Biochemist: The target is the bacterial E2 family protein E: MSILERHFQDISKKHPNATLELQSGGTAVVSMPAVQLPKGWNRAEVGIKFVVPAGYPQAAPDCFWAEPALALEHGGTPQNTGQQATPGVPSEWLWFSWHPSTWKPNSDNLLTYLNVIRRRLGEAR

The starting minibinder is: MKKKRKLLIIVYFYLNPDDEDDYDDGRLYFDYDPDKSKLEQVKEAKRKARKLFPKGFNFIPIIVN

Modelled complex:
């Protein structure tokens, strides 16, 4: 069992609708179809995806994507966003440049980065 | 041109019901059509996997080449 499979097992246990999709270039895409959002966003939940780099876990996931309709409650564009094409993510999805502040390859995992995403989305800005 | 893919379901099951660390896995491959619903294909693959591993405790979906 690969390290990626083992780490994704932890995601899958908590989020049964999550999927892992292996890409031909050695990356993988984790998809979370419904992440709950606090007040201040224009919707109650959002689908997200993040890319696992080919050198994982030595290399960390360092950005994520959200469904294109995601915006602040009053229609504003969230901070740290843009457009970034990548295999396995639809081109119209909203890119978030949002990195872990630290990454320890021997202890951090996919849940670590999911928590980074959830903390970012916990603030509607 | 459509790309043929596979959906891997990794099924974990206990070898010893009194020891949570004593488990093994089975690997099942299904055809995956990227033009159809991912959610429905995963549900169906899990249903088939659960039929083959009725005592499985975790069923992990991975889309592979």
């Amino acid at each position: 069992m690969s390290i990626l499979e083992r780490h994704f097992q932890d995601i899958s246990k908590k989020h049964p609708n999550a999927t892992l999709e292996l890409q031909s270039g050695g990356t993988a895409v984790v998809s979370m179809p419904a992440v709950q959002l606090p007040k201040g966003w224009n919707r109650a939940e959002v689908g997200i995806k993040f890319v696992v780099p080919a050198g994982y876990p030595q290399a960390a996931p360092d950005c994520f994507w959200a469904e294109p309709a995601l915006a602040l409650e009053h229609g504003g564009t969230p901070q740290n966003t843009g457009q970034q094409a990548t295999p396995g993510v639809p081109s119209e999805w909203l890119w978030f440049s949002w990195h872990p502040s630290t990454w320890k390859p021997n202890s951090d995992n996919l849940l670590t980065y999911l928590n980074v995403i959830r903390r970012r989305l916990g603030e509607a800005r | 041109m459509k790309k043929k893919r596979k959906l891997l379901i990794i099924v974990y099951f206990y070898l010893n019901p009194d020891d949570e660390d004593d488990y093994d896995d089975g690997r099942l491959y299904f055809d995956y059509d990227p033009d159809k619903s991912k959610l429905e294909q995963v549900k169906e693959a899990k249903r088939k996997a659960r039929k083959l591993f009725p005592k499985g405790f975790n069923f992990i979906p991975i889309i592979v080449n």

Structural biologist: Every structure and binding effect here is a computational prediction, with no laboratory measurement behind it.

Biochemist: What does K3->E/L39->V/I62->V do to the binder?

Structural biologist: K3 has no steady partner, L39 grazes target N17, and I62 rests on target L20 and L22. Computed binding goes down, and no reliable pose emerges. Valine may cover those leucines less well.

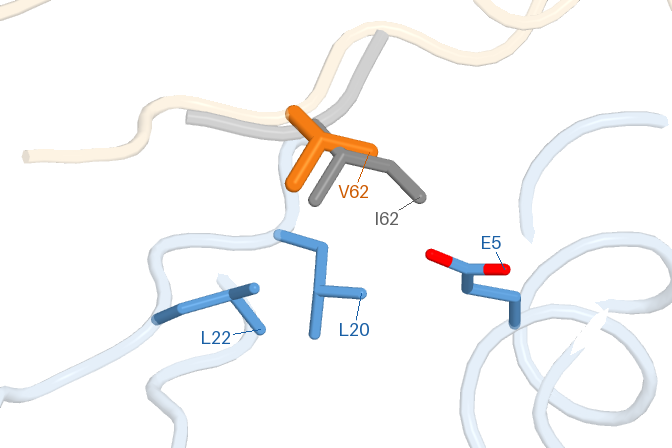
I62->V near target E5, L20 and L22, with old side chains gray, new ones orange and target residues blue. Throughout, dashed lines are the polar contacts of just the one model drawn; some don't hold up in repeat predictions, and the text doesn't count them.

Biochemist: And I10->V/K46->L/P61->D?

Structural biologist: I10 contacts target E5, K46 hydrogen-bonds to the target's P16 backbone, and P61 skims target F8, S12 and A18 through L20. The mutant is computed to be unfavorable, its placement uncertain. Aspartate may sit poorly beside nonpolar groups.

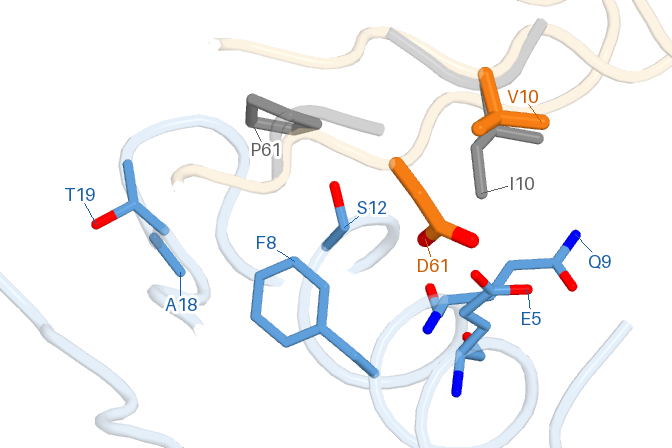
P61->D and I10->V on the parent's pose, near target E5, F8 and T19.

Biochemist: What about R5->M/N58->D/I62->P?

Structural biologist: R5 makes a salt bridge with target E21 and a hydrogen bond to the target's L22 backbone. N58 meets target K13, and I62 the two leucines. This is predicted to weaken binding, with no dependable pose. Proline may distort the binder's third strand, which pairs with the target.

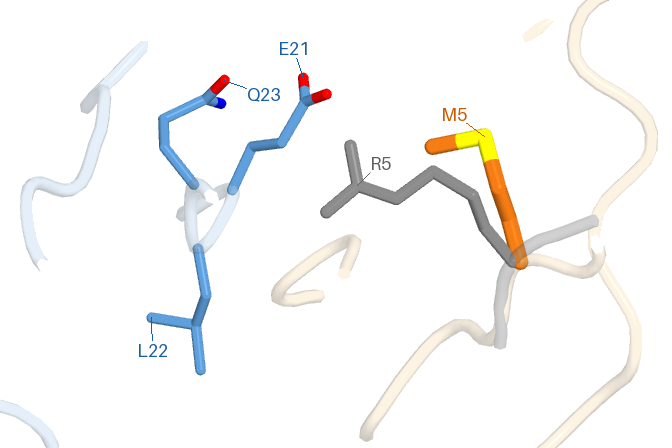
R5->M on the parent's pose, near target E21, L22 and Q23.

Biochemist: How does K3->R/R27->Q/P61->G/I62->V fare?

Structural biologist: R27 forms a salt bridge with target E5, while K3, P61 and I62 sit as before. Computed binding goes down and the docking is unclear. Losing that charge pair or loosening the strand with glycine could contribute.

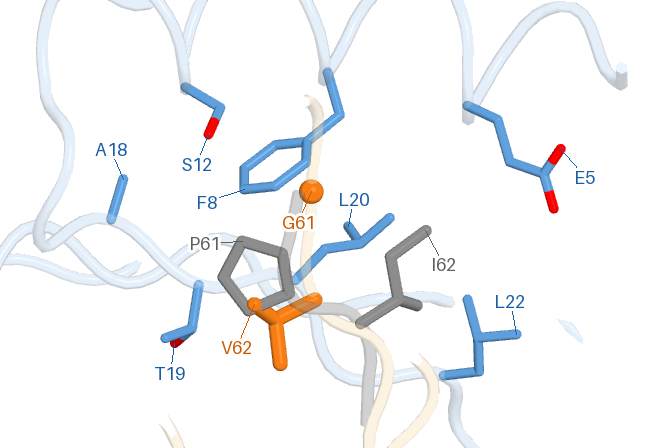
P61->G and I62->V on the parent's pose, near target F8, L20 and L22.

Biochemist: And I10->V/R27->V?

Structural biologist: Both original residues engage target E5. The pair is computed to be unfavorable, without a trustworthy pose. That glutamate plausibly loses both packing and its countercharge.

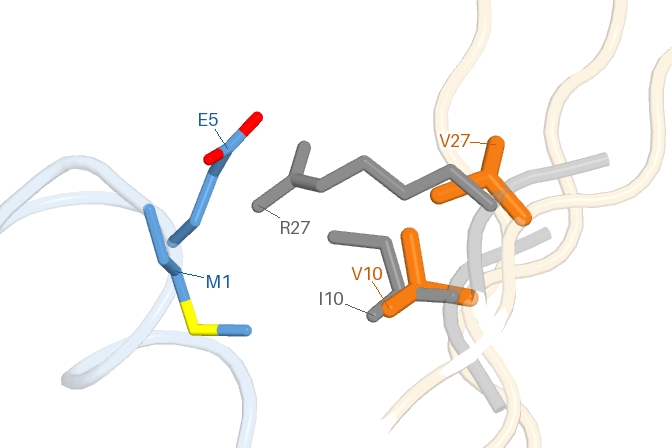
R27->V and I10->V near target M1 and E5.

Biochemist: What happens with R5->I/N65->D?

Structural biologist: R5 pairs with target E21, and N65 brushes target L22 through S24. These substitutions are predicted to weaken binding, leaving the pose unresolved. Removing a positive charge and adding a negative one may suit target E21 poorly.

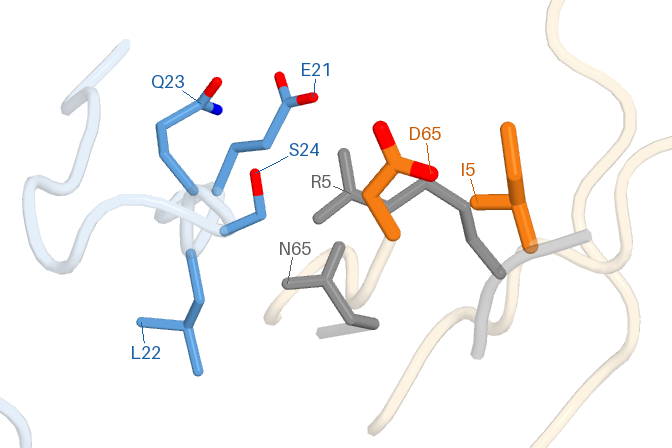
R5->I and N65->D near target E21 through S24.

Biochemist: And R5->E/L39->Q/I60->L/V64->L?

Structural biologist: R5 has its salt bridge, L39 grazes target N17, I60 lies on target F8 and Q9, and V64 on target L22. Computed binding goes up, so this becomes the parent. L60 additionally reaches target S12, while binder N58 and F59 gain hydrogen bonds to target Q9 and S12. Q39 touches the target lightly, L64 stays on target L22, and binder E5 has no steady contact. A closer fit to the target's helix may outweigh the lost salt bridge.

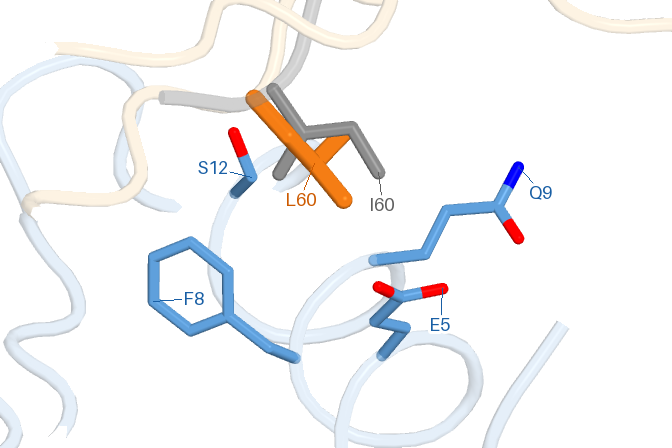
I60->L near target F8, Q9 and S12.

Biochemist: What about D25->E/N58->L/L64->I?

Structural biologist: D25 has no lasting contact, N58 bonds to the target's Q9 backbone and meets target K13, and L64 lies on target L22. The mutant is computed to be favorable and replaces the parent. L58 spreads over target Q9, S12 and K13, while E25 and I64 only brush target M1 and L22, respectively. The broader packing may repay the hydrogen bonds lost at binder positions 58 and 59.

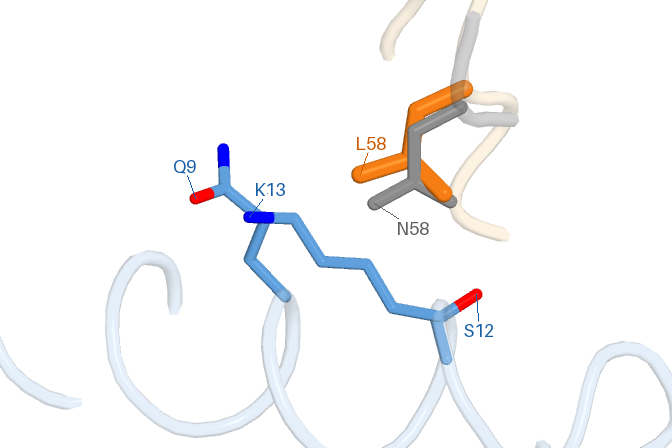
N58->L near target Q9, S12 and K13.

Biochemist: And E5->K/P61->A?

Structural biologist: Binder E5 lacks a steady partner. P61 now rests on target T19 and makes a backbone hydrogen bond with target L20. The pair is predicted to strengthen binding greatly and is carried forward. K5 restores the salt bridge to target E21, and A61 keeps the backbone bond. Binder Y12 gains a hydrogen bond to target Q9, and I62 reaches target F8. Charge matching and a more regular strand could both help.

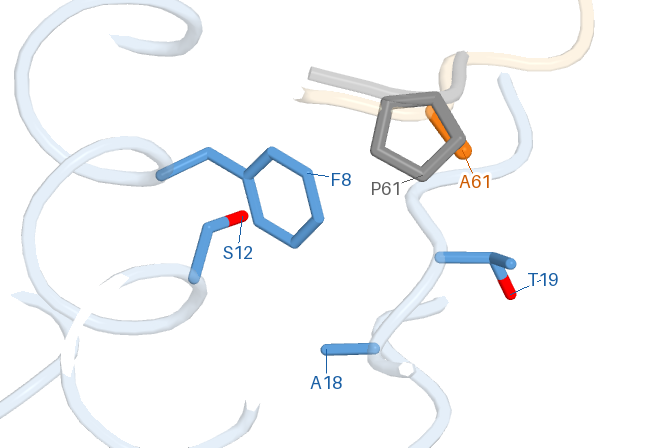
P61->A near target F8, S12, A18 and T19.

Biochemist: How about E25->Q/I63->M?

Structural biologist: E25 grazes target M1. I63 lies against target E21 and pairs through its backbone with target L20 and L22. Computed binding goes down sharply, with no credible pose. Beta-branched isoleucine may support the strand better than flexible methionine.

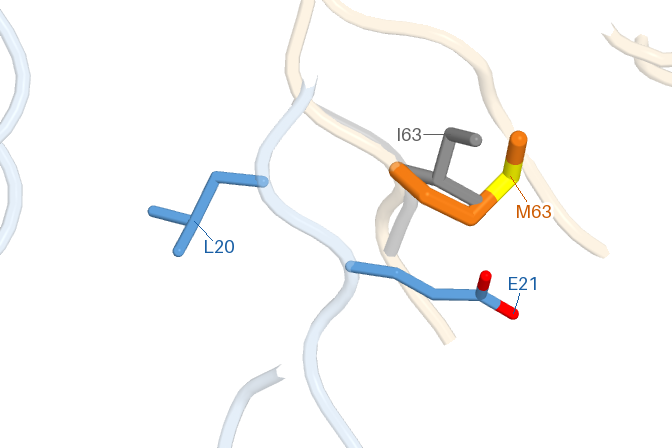
I63->M on the parent's pose, near target L20 and E21.

Biochemist: And L58->I/I62->M/I64->T/N65->Y?

Structural biologist: L58 covers target Q9, S12 and K13, I62 target F8 and L20, and I64 target L22. N65 brushes target L22 through S24. The mutant is computed to be unfavorable. Y65 packs along that stretch and bonds to the target's S24 backbone, and T64 keeps its contact. However, I58 loses target S12, M62 trades target F8 for E5, and binder Y12 loses its hydrogen bond. The gains apparently fail to offset a poorer fit to the helix.

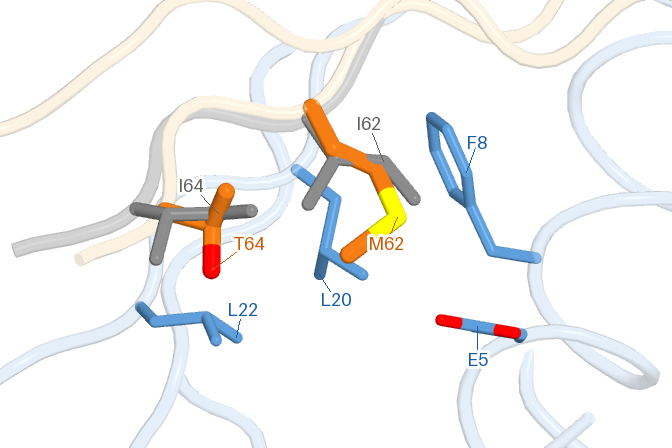
I62->M and I64->T near target E5, F8, L20 and L22.

Biochemist: What does K38->R/Q39->S/L60->A/I62->L do?

Structural biologist: K38 hydrogen-bonds to target T19 and S31, close to the like-charged target K49. Q39 skims target N17 and P33, L60 covers target F8, Q9 and S12, and I62 target F8 and L20. This is predicted to weaken binding. R38 adds a salt bridge to target E21 and L62 keeps both contacts, but S39 disengages, A60 retains only target F8, and binder Y12's hydrogen bond disappears. Alanine is probably too small there.

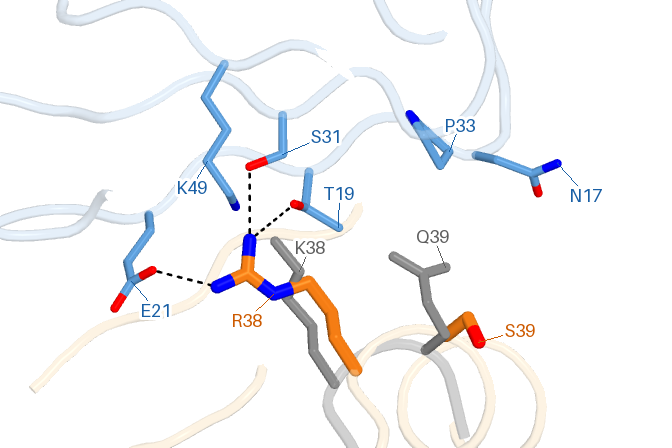
K38->R and Q39->S near target N17, T19, E21 and S31.

Biochemist: And R27->M/K38->G/L58->I/N65->D?

Structural biologist: R27 pairs with target E5, K38 bonds to target T19 and S31, L58 lies along the target's helix, and N65 skims target L22 through S24. Computed binding goes down steeply. M27 and G38 lose their partners, I58 keeps only target Q9, and D65 sits near the like-charged target E21. New packing on target N17 seemingly cannot replace so much.

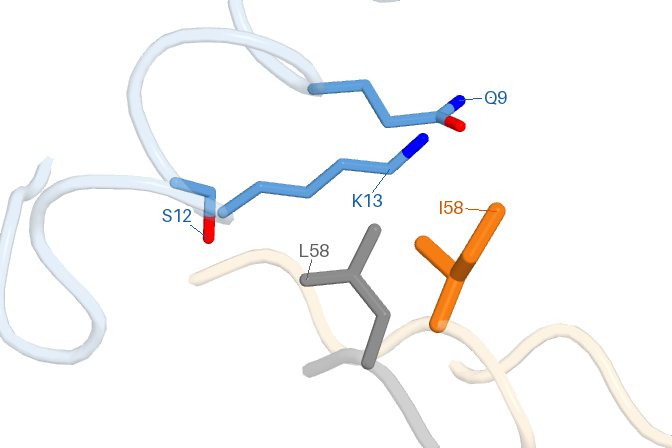
L58->I near target Q9, S12 and K13.

Biochemist: What about K46->Y/L60->Y/N65->D?

Structural biologist: K46 bonds to the target's P16 backbone, L60 covers target F8, Q9 and S12, and N65 makes only light contact. The mutant is computed to be strongly unfavorable and cannot be placed reliably. Tyrosine at 60 may crowd the helix, though the other substitutions could matter as much.

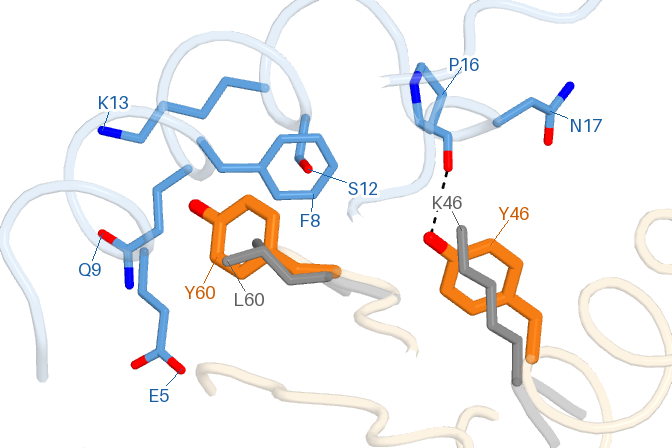
L60->Y and K46->Y near target F8, Q9, S12 and P16.

Biochemist: And K46->A/F59->L/L60->V?

Structural biologist: K46 and L60 sit as just described, and F59 grazes target P16. These are predicted to weaken binding greatly. A46 loses its bond, L59 stays marginal, and V60 touches only target F8. Binder Y12 and I62 also shed contacts, suggesting a looser fit along the helix.

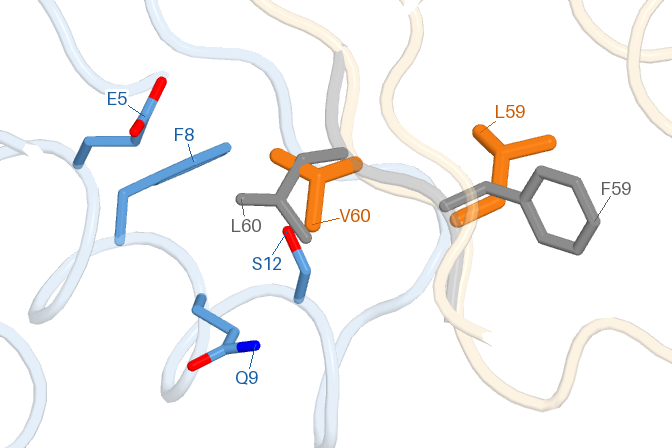
L60->V and F59->L near target F8, Q9 and S12.

Biochemist: How does K38->L/A61->I/I63->L fare?

Structural biologist: K38 bonds to target T19 and S31, while A61 and I63 provide the backbone pairing. Computed binding goes down. The pairing survives and I61 adds packing on target N17 and T19, but L38 makes no steady contact and binder I62 leaves target F8. Leucine cannot supply lysine's hydrogen bonds, which may explain part of the drop.

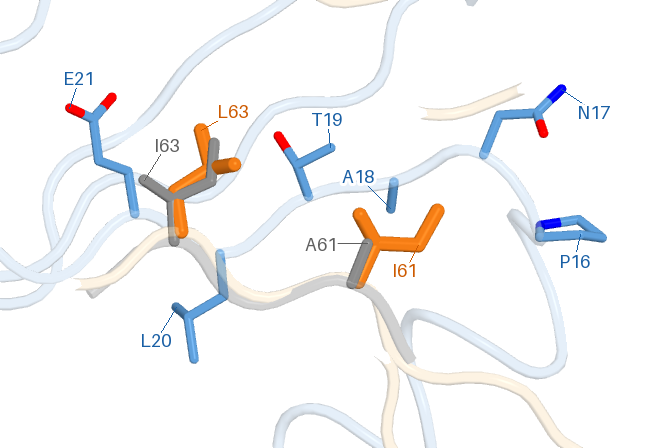
A61->I and I63->L near target N17, T19, L20 and E21.

Biochemist: Which design is best overall?

Structural biologist: The parent produced by E5->K/P61->A, with a confidently modelled interface and far better predicted binding than the start: MKKKKKLLIIVYFYLNPDDEDDYDEGRLYFDYDPDKSKQEQVKEAKRKARKLFPKGFLFLAIIIN

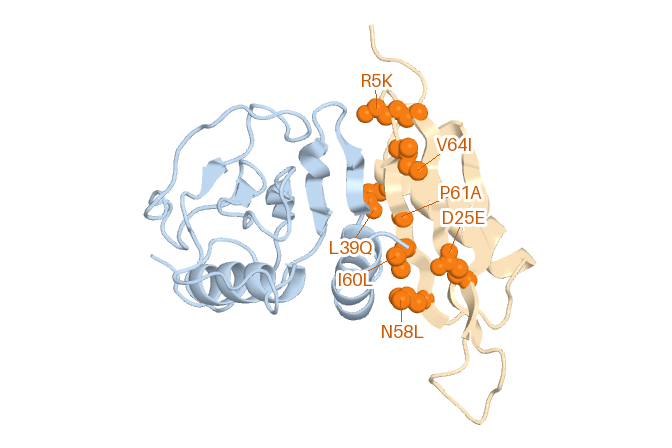
The final complex, with the target pale blue, the binder pale orange and side chains that differ from the start as orange spheres.

Biochemist: What does this target want from a binder?

Structural biologist: Substitutions always come in groups, so individual preferences are inferences. The predictions favor a strand that pairs with the backbone of target L20 and L22 through binder A61 and I63. Around it, they favor aliphatic side chains: leucines at 58 and 60 against the helix from target F8 to K13, I62 on target F8 and L20, and I64 on target L22.

They also favor positive charges at binder 5 and 27, facing target E21 and E5, and hydrogen-bond donors at 12, 38 and 46, serving target Q9, T19 with S31, and P16, respectively. Binder I10 adds packing on target E5.

The predictions argue against shrinking or greatly enlarging L60, putting isoleucine at 58 or aspartate at 65, replacing I62 or I63, and giving up those charge pairs and hydrogen bonds without better packing in return.